Side-chain choices for a minibinder against a bacterial Activator of Hsp90 ATPase homologue

This site asks a binder to cover a cluster of aromatic rings while accommodating the acidic and polar groups beside them. It belongs to a bacterial Activator of Hsp90 ATPase homologue 1/2-like C-terminal domain-containing protein, and the binder is a helical minibinder of 66 residues. None of these designs has been made or tested; structures and binding outcomes alike are computed.

Target sequence: MDNTLIIKKERQIKADTEKVWAVLTNPAEITKWLGVTATSDWRPQSEIIFAFTWDGKIYNDKGIIIQFEKEKVFSYSYWSGFSGLPDSPENYSEIEFVLDPNELGVTLKLTHSNFASETMYKHSDNNWEETLNEIKKLAEE

Starting binder sequence: MSKEKFLEVARKNYEEEEDPMIKKIYEIIIESGGSAFEENGYSIEETEEKDYPKIVEEILNKLHPF

The two are predicted to dock like this:
Amino acid sequence: MDNTLIIKKERQIKADTEKVWAVLTNPAEITKWLGVTATSDWRPQSEIIFAFTWDGKIYNDKGIIIQFEKEKVFSYSYWSGFSGLPDSPENYSEIEFVLDPNELGVTLKLTHSNFASETMYKHSDNNWEETLNEIKKLAEE
Amino acid sequence: MSKEKFLEVARKNYEEEEDPMIKKIYEIIIESGGSAFEENGYSIEETEEKDYPKIVEEILNKLHPF
Repeated sequence: MDNTLIIKKERQIKADTEKVWAVLTNPAEITKWLGVTATSDWRPQSEIIFAFTWDGKIYNDKGIIIQFEKEKVFSYSYWSGFSGLPDSPENYSEIEFVLDPNELGVTLKLTHSNFASETMYKHSDNNWEETLNEIKKLAEE
Repeated sequence: MSKEKFLEVARKNYEEEEDPMIKKIYEIIIESGGSAFEENGYSIEETEEKDYPKIVEEILNKLHPF
């Protein structure tokens, strides 16, 4: 892993922490911004699975929940079968969402770190802009 | 491109590609005989060889959530 490859992005969201939290963690909402079926026990050390189908085959991206503090912090490790890398601990990255309430709503802070390669970092950096816009849109509806 | 040429280009691009994520998409396209490409709304017949890398990146971005 390369600790210098860190994505940090944020969005000011005109919604309360309850709504933003629901968009991030409710499986029906996650499907809206991520297009996957998310399943987990939703507590630290539990597995989280992001399932999708392509060309009749089921793919399971996965990780382990690190922090799950309602309306404050949601973080997990993450590996994708589309990474081209084997499912081994060294190939997992770490994703963290922090909700920072303020008078205008919530500042949602994303950190994505521990990338196994610069290639994965560049793809994720590109994708997060659109993904965060969709999360903001859903939370503000 | 014809389906035969389309798959020939996919195999060439797969062999030359160093990005493991992009290689994975080409691999799936090859193994599916092109159906995985068309499932994402792209036409084999209307795709030119020069546009292949851009379309493969678009497919990856649709499917890779993070």

At the start, binder helix 2 lies against target W54, F82 and H123, and helix 3 meets target W54 and D55. Helix 4 also touches target W54, F82 and H123, then gives way to a tail that reaches target L34, Y78 and W128. Each round applies substitutions to the best design so far. Target residues are labelled as such, and all others are the binder's.

Round 1. K24W+A36D changes a helix 2 lysine that grazes target G81 and F82, and a helix 3 alanine that sits against target W54 and D55, with a backbone hydrogen bond to the former. The pair seems to hurt predicted binding and is dropped. No reliable bound arrangement emerges. A carboxylate beside target D55 may be repelled, or the tryptophan may be too bulky.

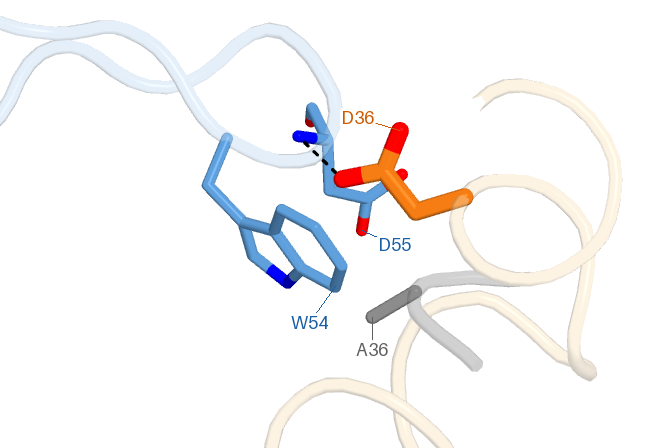
A36D beside target W54 and D55, with the old side chain gray, the new one orange and target residues blue. In every panel, a dashed line is a polar contact in that particular model; the text follows the consensus of the predictions, so the two can differ.

Round 2. K24T+I28Y alters the same lysine and a helix 2 isoleucine resting on target W54, Y59 and F82. As I read the prediction, this is a non-event for binding, so the starting design stays. Y28 keeps those aromatic partners and T24 settles against target F82, while I25 loses target W54. The gains and losses may cancel.

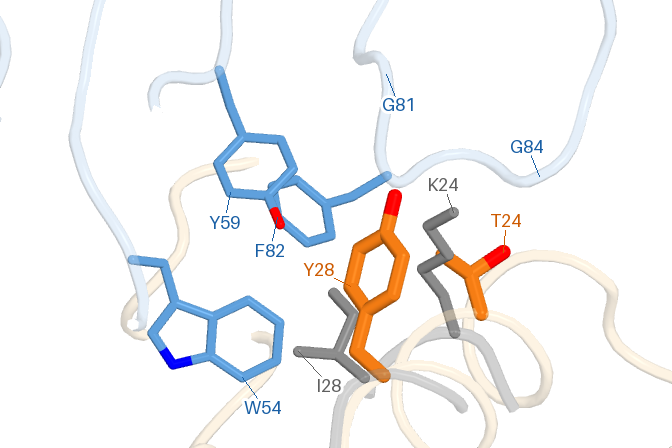
K24T+I28Y with target W54, Y59, G81 and F82.

Round 3. D19E lengthens a loop residue that touches target T119 and hydrogen-bonds to target H123. In its presence, modelled binding appears unaffected, and it is not kept. E19 bonds to target T119 instead, which suggests an even trade of polar partners.

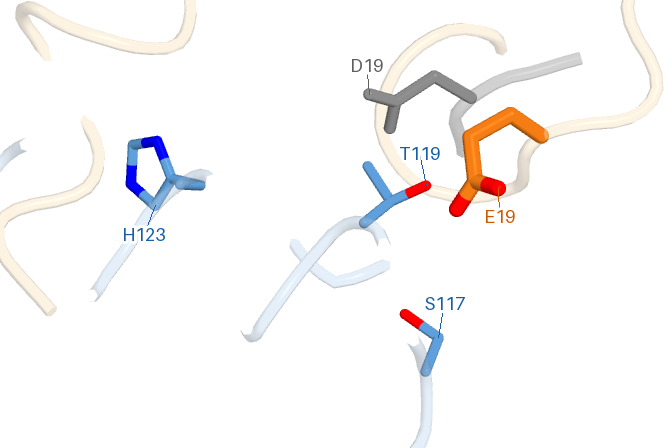
D19E near target S117, T119 and H123.

Round 4. L63A trims a helix 4 leucine lying on target W54 and F82. Swapping it in is expected to leave a roughly equal binder, and leucine stays. Alanine still reaches both rings, so a large side chain is apparently optional here.

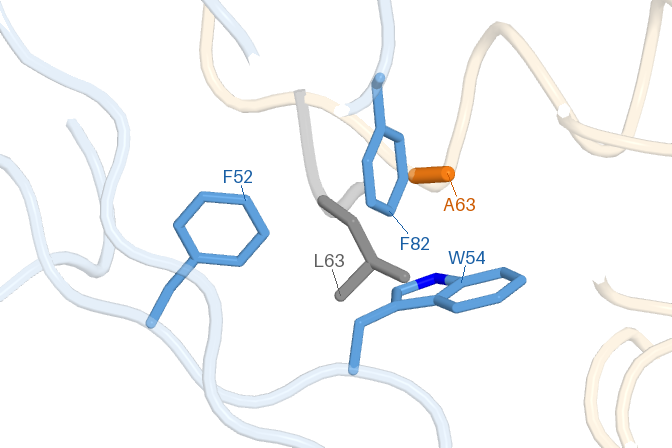
L63A with target F52, W54 and F82.

Round 5. I22E puts a charge on a helix 2 position that only brushes target H123. It seems not to matter for predicted binding and is set aside. The glutamate is just as marginal a contact, probably too peripheral to have much influence.

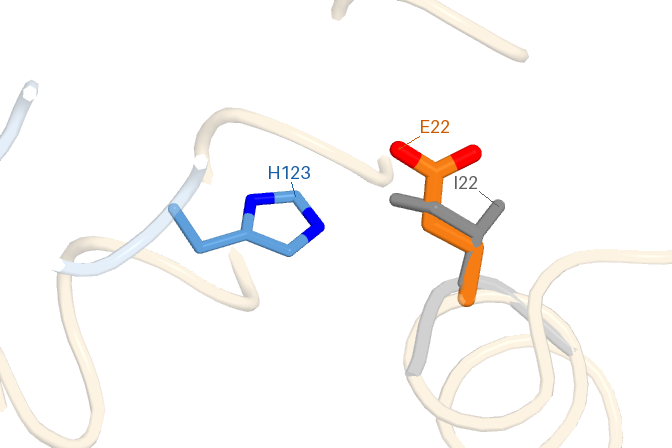
I22E beside target H123.

Round 6. I28M offers a flexible, unbranched chain where isoleucine meets target W54, Y59 and F82. I read the computed result as neutral, and I28 remains. Methionine holds target W54 and F82 but leaves target Y59, and I25 slips off its aromatic partners. New contacts elsewhere, including a backbone hydrogen bond between M21 and target S83, may compensate.

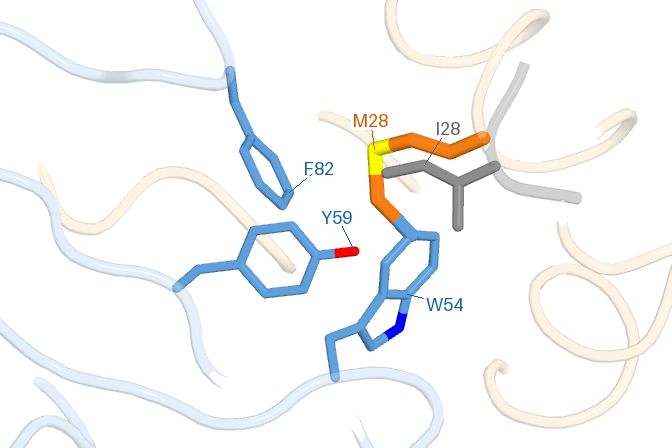
I28M among target W54, Y59 and F82.

Round 7. P20L+E39Y replaces a helix 2 proline that skims target S83, G84 and T119, along with a helix 3 glutamate. E39 leans on target W54 and bonds to the backbone of target D55, close to that residue's negative charge. With this pair, predicted binding appears enhanced, and both substitutions are carried forward. L20 rests on target G84, and Y39 covers target W54 and D55. Relief of charge repulsion is a plausible cause, though the leucine may contribute too.

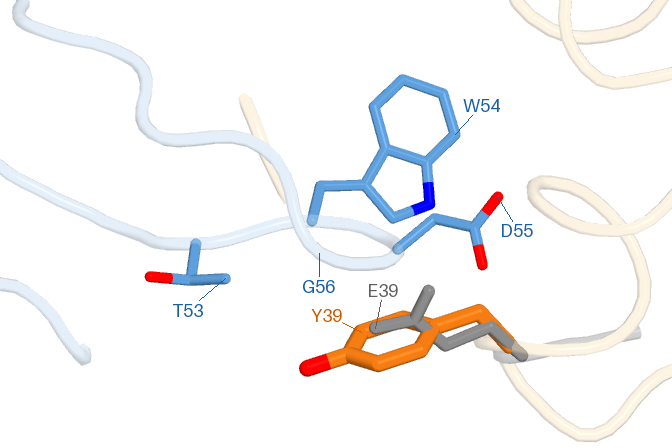
E39Y with target T53, W54, D55 and G56.

Round 8. F66Y adds a hydroxyl to the terminal residue, whose ring sits among target L34, F50, Y76, Y78, I95 and W128 and whose backbone bonds to target S124. The swap is predicted to leave binding about as good, so F66 stays. Tyrosine gains a hydrogen bond to target Y76 but gives up target F50 and S124, perhaps an even exchange.

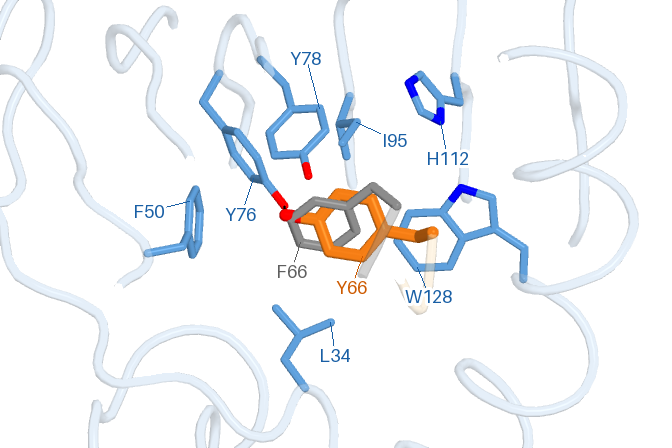
F66Y among target L34, F50, Y76, Y78, I95 and W128.

Round 9. L60S puts a small polar group where a helix 4 leucine presses on target H123. It seems to hurt modelled binding and is dropped. Serine hardly reaches the histidine, while I28 loses target Y59 and H64 loses target Y78. Leucine probably supplies useful nonpolar cover for the histidine ring, and it also suits a helix better.

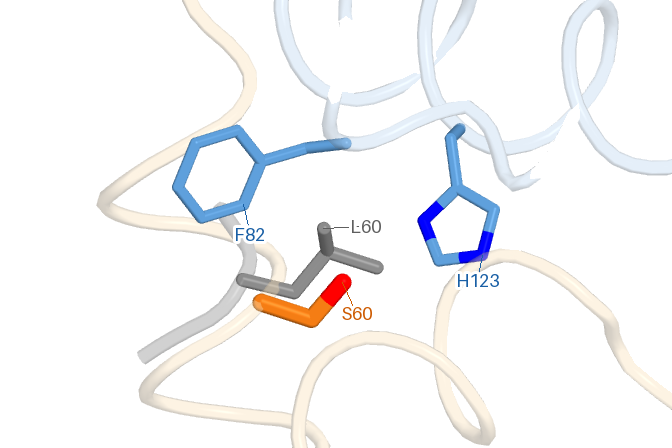
L60S near target F82 and H123.

Round 10. F66H places a smaller, more polar ring in the pocket that phenylalanine occupies between target L34, Y78, W128 and their neighbours. To my eye the prediction is a draw, and F66 is retained. Histidine keeps the same partners and adds a hydrogen bond to target Y76, which may just repay the cost of burying a polar ring.

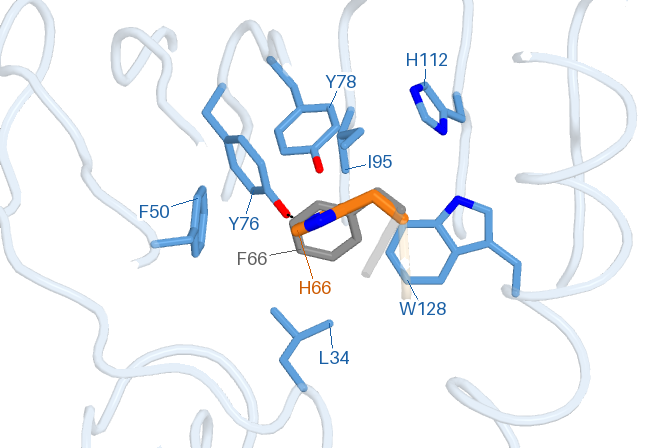
F66H among target L34, F50, Y76, Y78, I95 and W128.

Round 11. L60I+F66D changes both the leucine on target H123 and the ring in that pocket. With both present, computed binding appears diminished, and neither is kept. I60 still meets target H123, but D66 retains only target W128. A short, charged side chain in a hydrophobic pocket is the likelier culprit, although the substitutions are not tried separately.

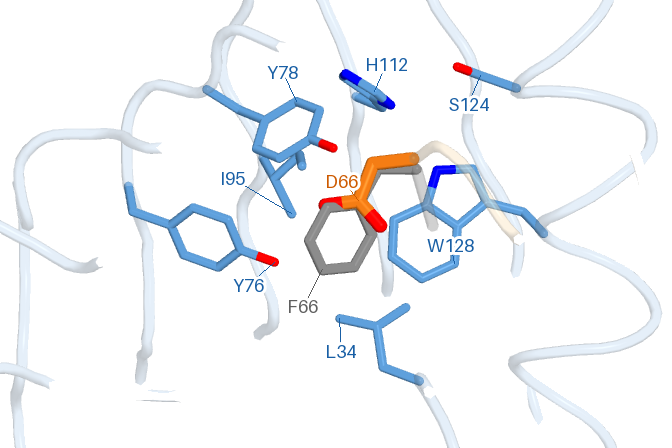
F66D with target L34, Y76, Y78, I95, S124 and W128.

Round 12. L63F enlarges a leucine that now touches target F52, W54 and F82. Swapping it in is expected to give a comparable binder, so L63 stays. Phenylalanine meets the same rings, suggesting that extra aromatic surface adds little at this position.

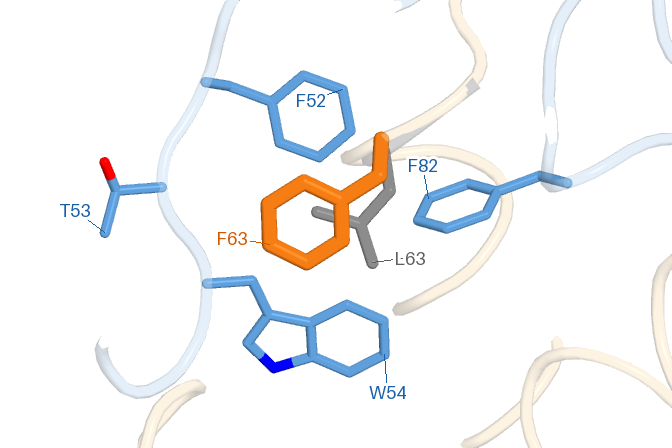
L63F beside target F52, W54 and F82.

Round 13. D19Y+K24N replaces the aspartate that touches target T119 and bonds to target H123, plus the lysine at the edge of target G81 and F82. The pair seems to hurt predicted binding severely and is discarded. The binder cannot be placed with confidence, so no contacts explain the loss. Tyrosine might crowd the loop, or asparagine might destabilize helix 2.

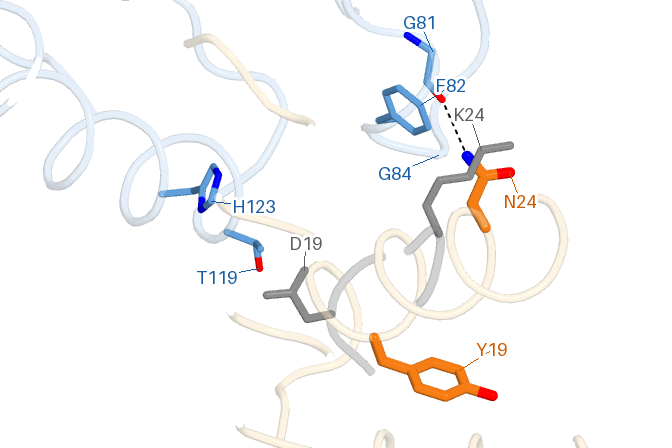
D19Y+K24N with target G81, F82, T119 and H123.

Round 14. Y39N exchanges the ring lying over target W54 and D55 for a short amide. The way I see it, this is a loss for predicted binding, and Y39 stays. N39 hydrogen-bonds to target D55 but nestles against neither residue. The bond alone may be too little without some close packing.

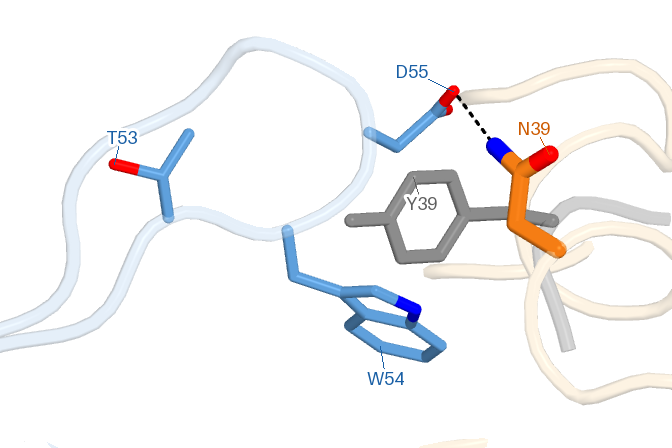
Y39N near target T53, W54 and D55.

Round 15. K24S+L63K shortens the lysine skirting target G81 and F82 and charges the position facing target F52, W54 and F82. In their presence, modelled binding appears greatly diminished, and both are dropped. There is no dependable complex to inspect. Burying a charge among aromatic rings is a likely cost, but a contribution from K24S cannot be excluded.

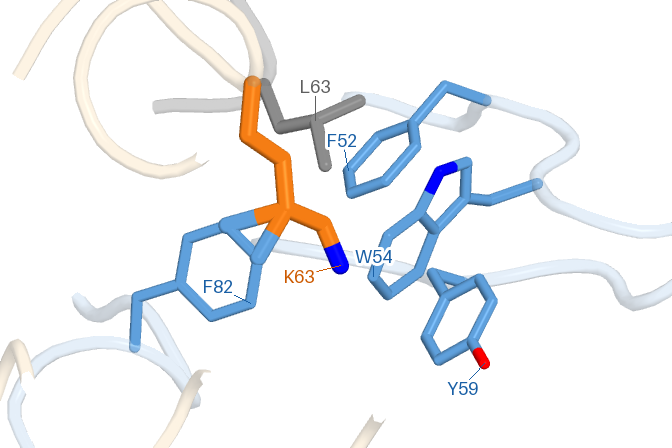
L63K with target F52, W54, Y59 and F82.

Round 16. Y39S+N40A shrinks neighbouring helix 3 residues, the tyrosine on target W54 and D55 and an asparagine that scarcely reaches target W54. The swap is predicted to leave a stronger binder, which becomes the best design so far. S39 both hydrogen-bonds to target D55 and fits against it, while A40 remains marginal. Serine's close fit or alanine's preference for helices could be responsible; this round cannot distinguish them.

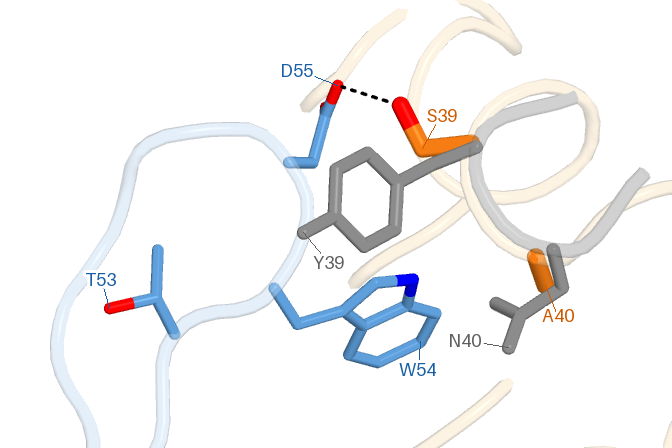
Y39S+N40A beside target T53, W54 and D55.

Round 17. P65I replaces a tail proline that rests on target L34. It seems to help predicted binding and is kept. I65 lies against target F82 and takes over from H64 in making a backbone hydrogen bond to target N127. F66 shifts too, trading target F50 and Y76 for target N127 and T131, and gaining a backbone bond to target Y78. Removing proline's constraint probably lets the tail settle differently while adding nonpolar contact.

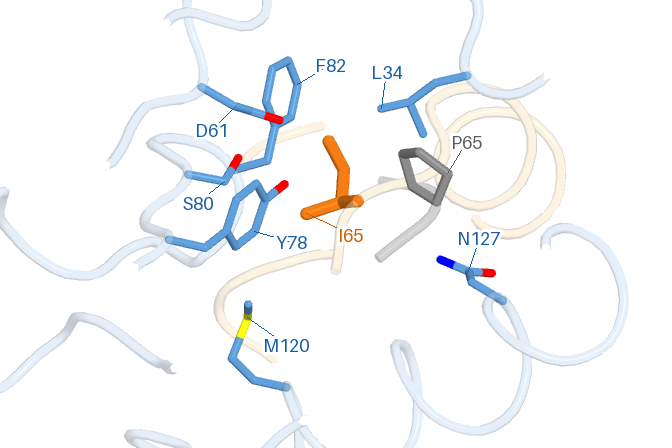
P65I with target L34, Y78, F82 and N127.

The best design overall carries P20L+E39S+N40A+P65I. Its predicted binding is far better than that of the starting design, and its interface is modelled with confidence.

Final binder sequence: MSKEKFLEVARKNYEEEEDLMIKKIYEIIIESGGSAFESAGYSIEETEEKDYPKIVEEILNKLHIF

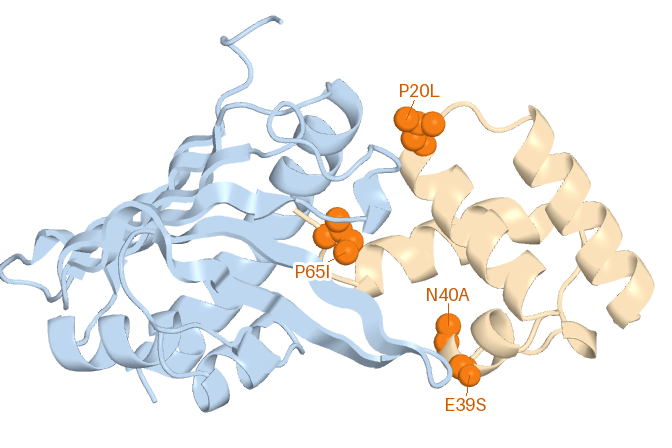
The whole final complex, with the target pale blue, the binder pale orange and side chains that differ from the start as orange spheres.

The predictions favor nonpolar cover for target W54 and F82, supplied by binder I25, I28 and L63, with I59 and I65 alongside. Size is negotiable: position 63 accepts alanine or phenylalanine, and position 28 accepts methionine or, together with K24T, tyrosine. Target H123 is covered by M21 and L60. In the tail, the predictions prefer isoleucine to proline at 65 and support a ring at 66, where phenylalanine, tyrosine and histidine fare alike, though all are compared with P65 still present. Near target D55 they favor neutral residues that fit closely, with S35 and S39 providing hydrogen bonds around a small A36. L20 and A40 belong to favorable pairs, but their separate worth is unknown.

The clearest things to avoid are serine at 60 and asparagine at 39, each predicted to weaken binding on its own. The evidence against an acid at 36, 39 or 66, lysine at 63 and tyrosine at 19 comes only from paired substitutions. Every variant without a reliable bound model also changes K24, so keeping that lysine, which lies on target F82 in the final design, is the cautious choice.